# Mutations in a nanobody designed against an HI0074 family protein

The target is a nucleotidyltransferase substrate binding protein of the HI0074 family, from unclassified Candidatus Dependentiae.

Target sequence: MERLNQKLASAQKALMRFEEALVKMEAQGEISDYELIRDSVIQRFEFTYEMTWRLLRLFLEKVKLVSLDQLTSPRQIFRVAAQVNILSSADLKIVSDIIEDRNKTTHTYDEEVAEEIAHKLRLYADFMKSIIEQTFLSYYYILRYDSVCAKSAHPEYFFEEKMYRGRIAVNNFW

Starting nanobody (numbered sequentially, not by an antibody scheme): DVQLVESGGGLVQPGGSLRLSCAASESLLDLNAMAWYRQGPGEQRELVAVILSNGTTVYADSVKGRFTISRDNAKNMVYLLMSNLRPEDTAVYYCNRLLDEPWGQGTQVTVSS

The two are predicted to dock like this:
């Protein structure tokens, strides 16, 4: 079983690489290498998107205890994430746009398609960043503090919860 | 390829204050959440404070109310202001992007009378 903190780190690294490429694309918009850089950024978007929903799936399964039967597609995963308040219902519009453009990346040999997607990538990166960071906050507090409700009858769980509560505090995230 | 260098540690008496600094070799603008960690003698490295990309801050219970994390994007700096220091705050303090590796050398903080 892959640990959630490993998935968090992988999604963050994918996002960092996506953002690095995005910055270069934004700075070089009229140079001869633009189309090559743009196509590379679109590939990093694809990978970051995949790592983001895989992170969400693992979090929903292991922390929110959602059955894998309800987590069978990225669209379902994001919808359940909204139900458990990782993202808002208003965010589901952005999710729909991301899913549509991710599916269109098989057509980025068409310059108009590639350019339409590229114009939205900053918005998509910012949104996925918020998802990854919200998942980190939820993981650090829920897994370490609230996952011990069944541990009230077990002294070792009380000790472990006390340790986790001493490691980090969340202001108003819950 | 971004280098992060911690500084500002030292010897201080209980109840004292220090400000740790984390300097980046390149821009850290709003790209990543940043964190401070610490490792005491014979202990595992623990998360102390986080500042998210949107400015939200999170603190370990042991330091809440005494420590403040902040960032100055114009100077590519992240800070940890430590107040009312206690002997148990003695550790090597590390700055990094949240959940990233590798680690720098850190900066030693020693709280002792």

All structures and binding outcomes described here are computed predictions, not measurements.

## Mutant 1

Mutating the binder's Leu31 to Met in CDR1 and Arg97 to Asn in CDR3 is predicted to impair binding relative to the starting design, which remains the baseline. Neither sequence can be placed reliably on the target, so contacts cannot explain the difference.

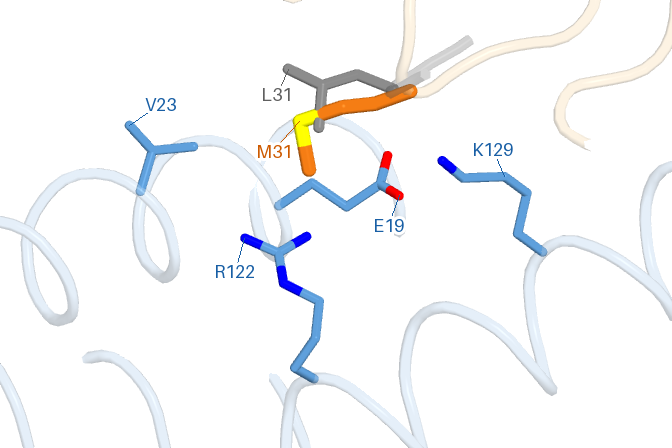
Leu31 to Met is shown with target Glu19, Val23, Arg122 and Lys129, with the old side chain gray, the new one orange and target residues blue. In every panel, a dashed line is a polar contact in that particular model; the description keeps to bonds found in a majority of the models.

## Mutant 2

With Ala33 to His in CDR1 and Arg97 to Phe in CDR3, the binder ranks lower, and both mutations are dropped. The binding mode stays uncertain, leaving no dependable contacts by which to judge either ring.

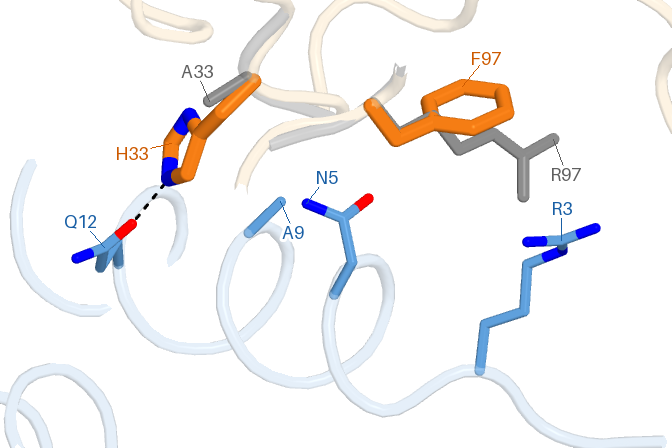
Ala33 to His and Arg97 to Phe appear with target Arg3, Asn5, Ala9 and Gln12, the old binder overlaid on the new pose.

## Mutant 3

Thr57 to His in CDR2, paired with Arg97 to Leu, underperforms in silico and is discarded. Again the placement is too uncertain to interpret. Binder Arg97 is replaced in every mutant so far, which hints at a role for it, but it never changes alone.

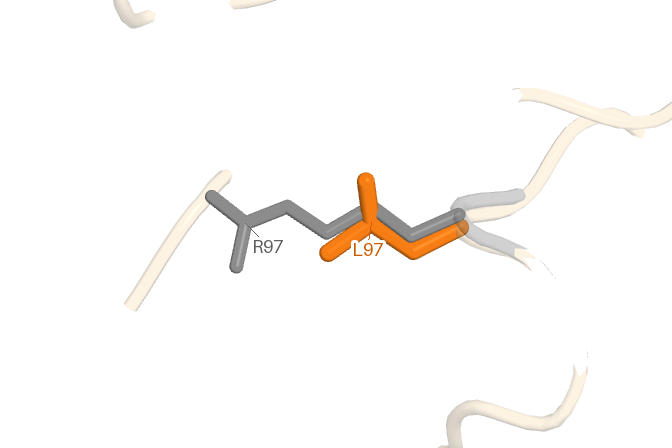
Arg97 to Leu is shown with the old binder overlaid on the new pose and no target residue near enough to draw.

## Mutant 4

Leu31 to Gly in CDR1 and Leu99 to Phe in CDR3 are together predicted to improve binding, and become part of the baseline. A defined pose now emerges. The backbone of binder Gly31 hydrogen-bonds to target Lys129, while binder Phe99 rests against target Leu8, Ala9, Gln12 and Phe136. The broad aromatic ring plausibly suits this mostly nonpolar helical surface, and glycine may let CDR1 approach more closely, though their contributions cannot be separated.

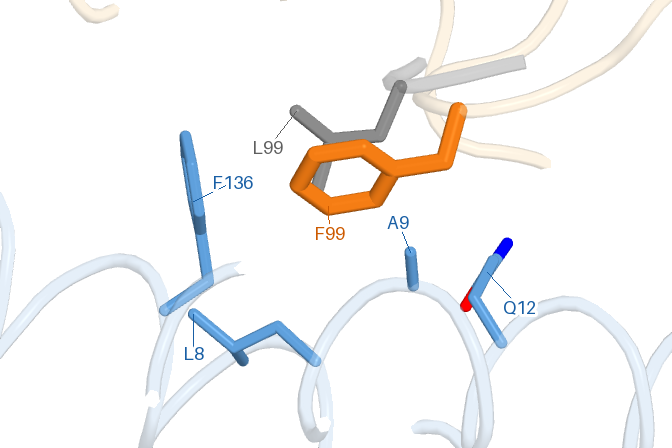
Leu99 to Phe is shown with target Leu8, Ala9, Gln12 and Phe136.

## Mutant 5

A binder carrying Ala33 to Met in CDR1 and Thr57 to Lys in CDR2 ranks higher, and both mutations are kept. Binder Ala33 only grazes target Glu133, whereas the longer, flexible methionine lies against both Glu133 and Phe136. Binder position 57 has no persistent contact before or after, so better filling at 33 is the likelier, though unproven, explanation. As the pose moves, binder Phe99 leaves target Gln12, and framework Lys64 is no longer near the like charge of target Arg144.

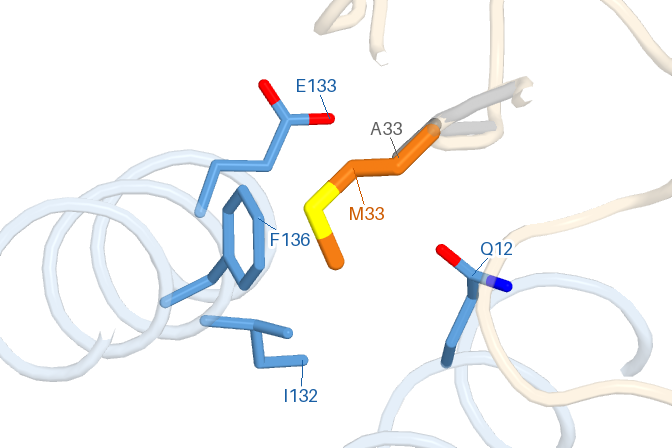
Ala33 to Met appears with target Gln12, Ile132, Glu133 and Phe136, the old binder overlaid on the new pose.

## Mutant 6

Asp100 to Leu, a single CDR3 mutation, is predicted to strengthen binding and joins the baseline. The aspartate has no lasting contact, but the leucine settles against target Ala9 and Lys13. A nonpolar side chain probably suits the alanine's methyl group and the lysine's hydrocarbon stem. The gain comes despite a change in pose that separates binder Thr56 from target Leu137.

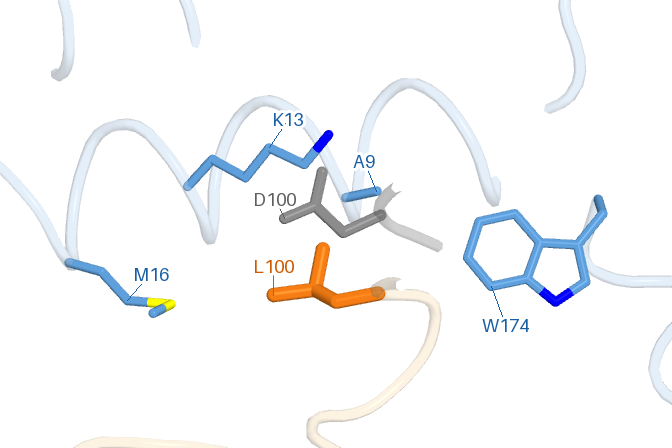
Asp100 to Leu is shown with target Ala9, Lys13, Met16 and Trp174.

## Mutant 7

Combining Asp30 to Gly in CDR1 with Lys57 to Gln in CDR2 gives a design that outperforms in silico and becomes the baseline. Neither position engages the target consistently, before or after. The pose adjusts and binder Thr56 regains target Leu137, so the benefit may be indirect, but the contacts do not reveal which mutation is responsible.

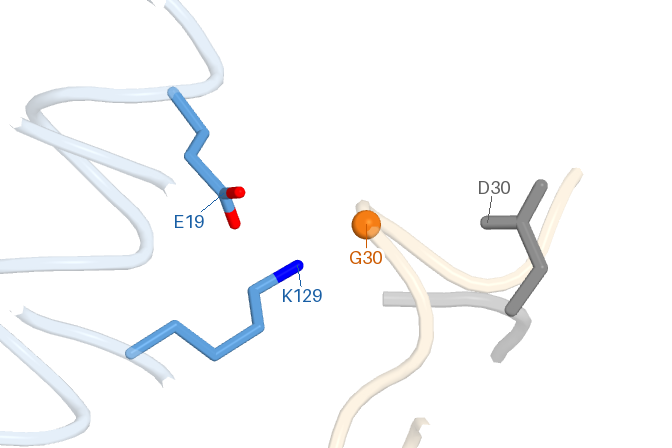
Asp30 to Gly appears with target Glu19 and Lys129, the old binder overlaid on the new pose.

## Mutant 8

Asn32 to Gln in CDR1 and Asn54 to Lys in CDR2 yield what is expected to be a weaker binder, so the baseline stands. Either amide at binder position 32 lies against target Met16. Binder Asn54 brushes target Glu133, but the lysine forms no stable contact despite its complementary charge. The binder also shifts, and its Thr56 loses target Leu137, which may contribute to the decline.

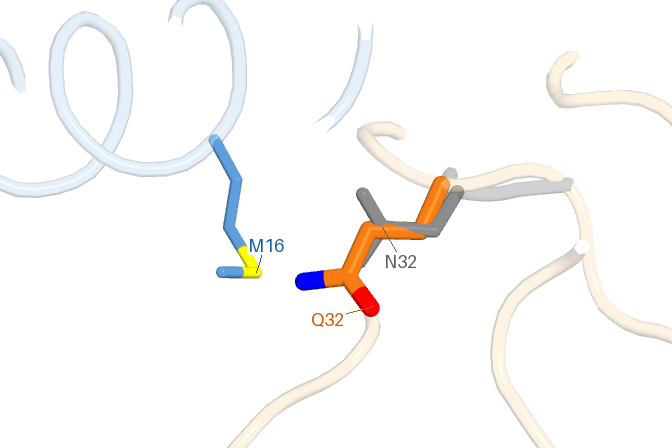
Asn32 to Gln is shown with target Met16.

## Mutant 9

Leu28 to Thr and Asn32 to Gln, both in CDR1, leave the ranking essentially unchanged and are not adopted. Although the pose moves, binder position 28 still has no regular target contact and position 32 still meets target Met16. Gln32 thus seems tolerated, which points tentatively to Lys54 as the liability in mutant 8.

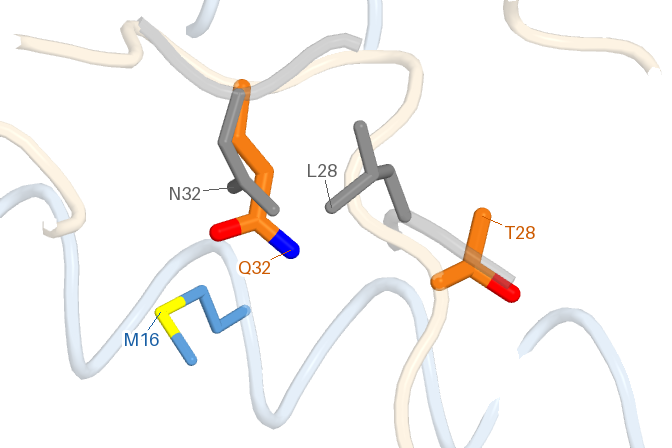
Asn32 to Gln and Leu28 to Thr are shown with target Met16.

## Mutant 10

Tyr59 to Phe in CDR2 and Leu98 to Tyr in CDR3 are predicted to weaken binding markedly, and are rejected. Binder Tyr59 has a backbone hydrogen bond with target Tyr140, which Phe59 only skims. Binder Tyr98 retains the leucine's contact with target Phe136 but not its backbone hydrogen bond with target Gln12. Binder Met33 and Thr56 also lose target Gln12 and Leu137, respectively. The bulkier residue at 98 may displace the binder, although neither mutation is tested alone.

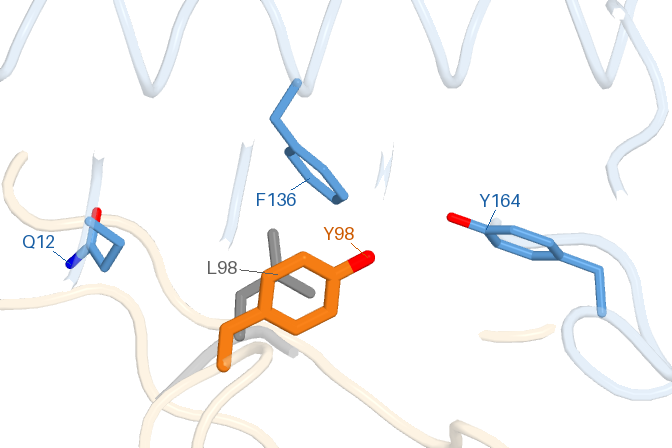
Leu98 to Tyr is shown with target Gln12, Phe136 and Tyr164.

## Mutant 11

With Phe99 to Ala alone, the binder ranks far lower, and the baseline keeps its phenylalanine. The ring covers target Asn5, Leu8 and Phe136, while the alanine meets target Phe173 instead. In the altered pose, binder Val50 and Leu52 lose target Phe136, and binder Met33 loses target Gln12. New contacts, including binder Leu47 with target Tyr140 and a backbone hydrogen bond between binder Met33 and target Glu133, do not compensate. The ring appears to anchor the surrounding interface.

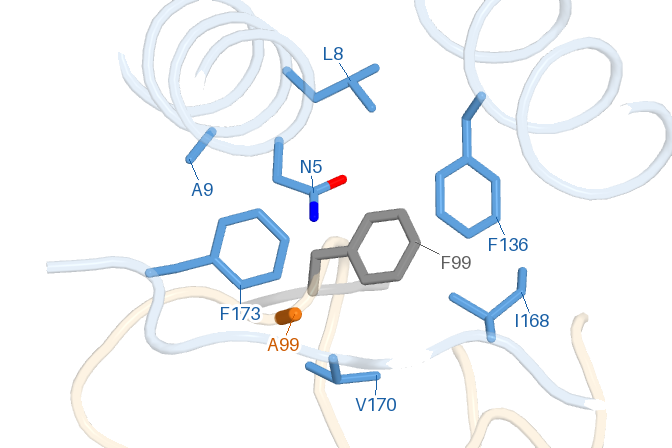
Phe99 to Ala is shown with target Asn5, Leu8, Ala9, Phe136, Ile168, Val170 and Phe173.

## Mutant 12

Introducing Gly31 to Asp in CDR1 and Ser53 to Ala in CDR2 is predicted to impair binding, and neither is retained. In this baseline, binder Gly31 makes only glancing contact with target Lys129. The aspartate forms a salt bridge with that lysine but also approaches the negatively charged target Glu19. Binder Ala53 keeps the backbone hydrogen bond to target Glu133 while losing the one from the serine hydroxyl. Repulsion, the missing hydroxyl or the accompanying shift in pose could outweigh the salt bridge.

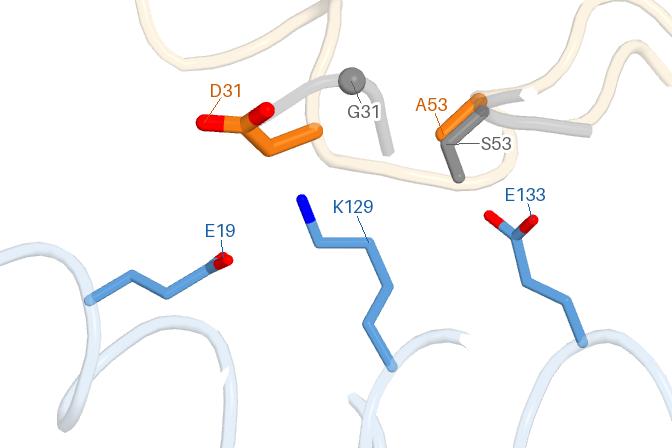
Gly31 to Asp and Ser53 to Ala are shown with target Glu19, Lys129 and Glu133.

## Mutant 13

Leu28 to Thr in CDR1 with Glu101 to Thr in CDR3 is expected to make a stronger binder, and this becomes the baseline. The pose changes, but neither position holds a target contact in either design, so contacts do not explain the gain. Thr28 also appears in the neutral mutant 9, suggesting, without establishing, that the change at 101 matters more.

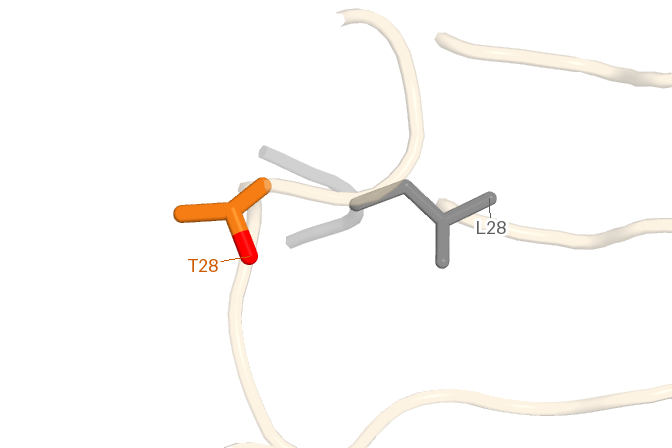
Leu28 to Thr is shown with no target residue near enough to draw.

## Mutant 14

The CDR2 pair Val50 to Gln and Thr56 to Val underperforms badly in silico and is set aside. In the baseline, binder Val50 sits against target Phe136 and binder Thr56 against target Leu137, but the mutant has no trustworthy placement. A longer, polar glutamine may fit poorly beside the aromatic ring, though loss of the threonine hydroxyl could also matter.

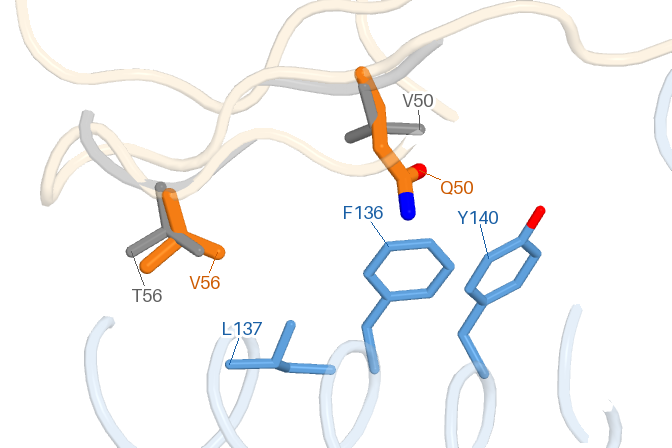
Val50 to Gln and Thr56 to Val appear with target Phe136, Leu137 and Tyr140, the mutant overlaid on the baseline's pose.

## Mutant 15

Leu52 to Arg in CDR2 and Arg97 to Asp in CDR3 rank far lower, leaving the baseline unchanged. Binder Leu52 lies against target Glu133, Phe136 and Leu137. The arginine adds a salt bridge to target Glu133 and hydrogen bonds to Gln134 and the Ser130 backbone, but gives up Phe136. Binder Asp97 loses the contact that Arg97 makes with target Met16.

As the binder moves, its Val50 trades target Phe136 for Leu137, its Met33 leaves target Gln12, and its Gly31 loses the hydrogen bond with target Lys129. The new polar bonds apparently cannot offset these losses.

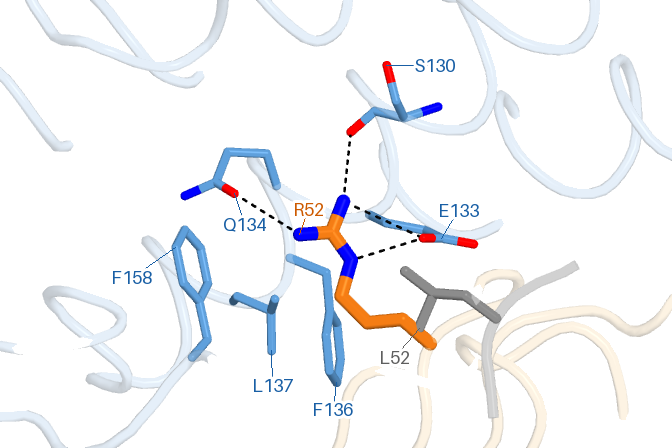
Leu52 to Arg is shown with target Ser130, Glu133, Gln134, Phe136, Leu137 and Phe158.

## Mutant 16

Phe99 to Ser is predicted to weaken binding sharply and is not kept. The small, polar serine only brushes target Ala9, abandoning target Asn5, Leu8 and Phe136. The pose shifts, bringing binder Leu47 onto target Tyr140, but target Gln12 loses both its contact with binder Met33 and its backbone hydrogen bond with binder Leu98. As with alanine, the likely cause is the loss of a large hydrophobic anchor.

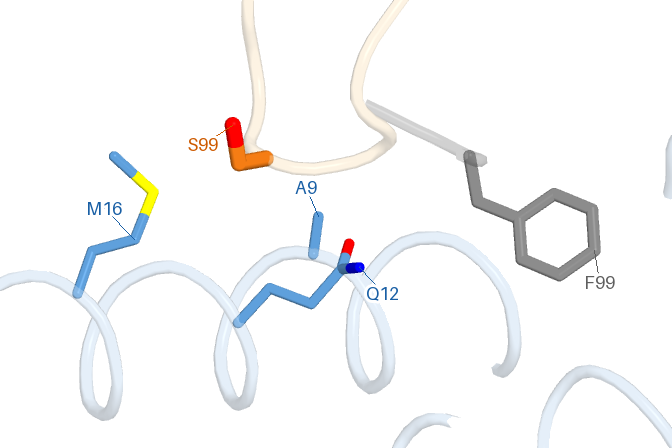
Phe99 to Ser appears with target Ala9, Gln12 and Met16, the old binder overlaid on the new pose.

## Final design

Mutant 13 is the best design overall, ranking far above the start with a confidently predicted interface. It carries Thr28, Gly30, Gly31, Met33, Gln57, Phe99, Leu100 and Thr101.

Final sequence: DVQLVESGGGLVQPGGSLRLSCAASESTLGGNMMAWYRQGPGEQRELVAVILSNGTQVYADSVKGRFTISRDNAKNMVYLLMSNLRPEDTAVYYCNRLFLTPWGQGTQVTVSS

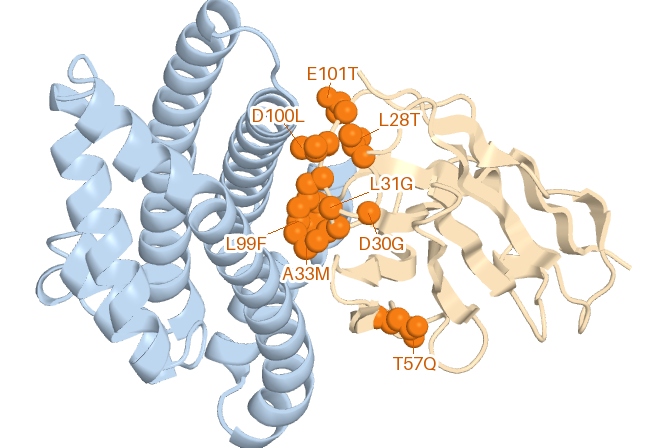
The final complex is shown with the target pale blue, the binder pale orange and side chains that differ from the start as orange spheres.

## What the predictions favor

The predictions favor hydrophobic coverage of the target's helices around Phe136. Single mutations give the clearest evidence: a large aromatic residue at binder position 99 against target Asn5, Leu8 and Phe136, and leucine at 100 against target Ala9, Lys13 and Met16. Paired mutations support nonpolar Met33, Val50, Leu52 and Leu98 in the binder, all touching target Phe136, with binder Thr56 on target Leu137 and binder Arg97 on target Met16.

Hydrogen bonds border this core. The serine hydroxyl at binder position 53 engages target Glu133, and backbone bonds link binder Gly31, Tyr59 and Leu98 with target Lys129, Tyr140 and Gln12, respectively. Binder Asp61 forms a salt bridge with target Arg144, though it is never varied.

Above all, the predictions disfavor small side chains at binder position 99. Less certainly, they disfavor polar or charged residues at 50 and 52, extra bulk at 98, an acid at 31, and loss of Ser53 or Arg97. Neither mutant that adds a salt bridge while giving up existing contacts ranks higher.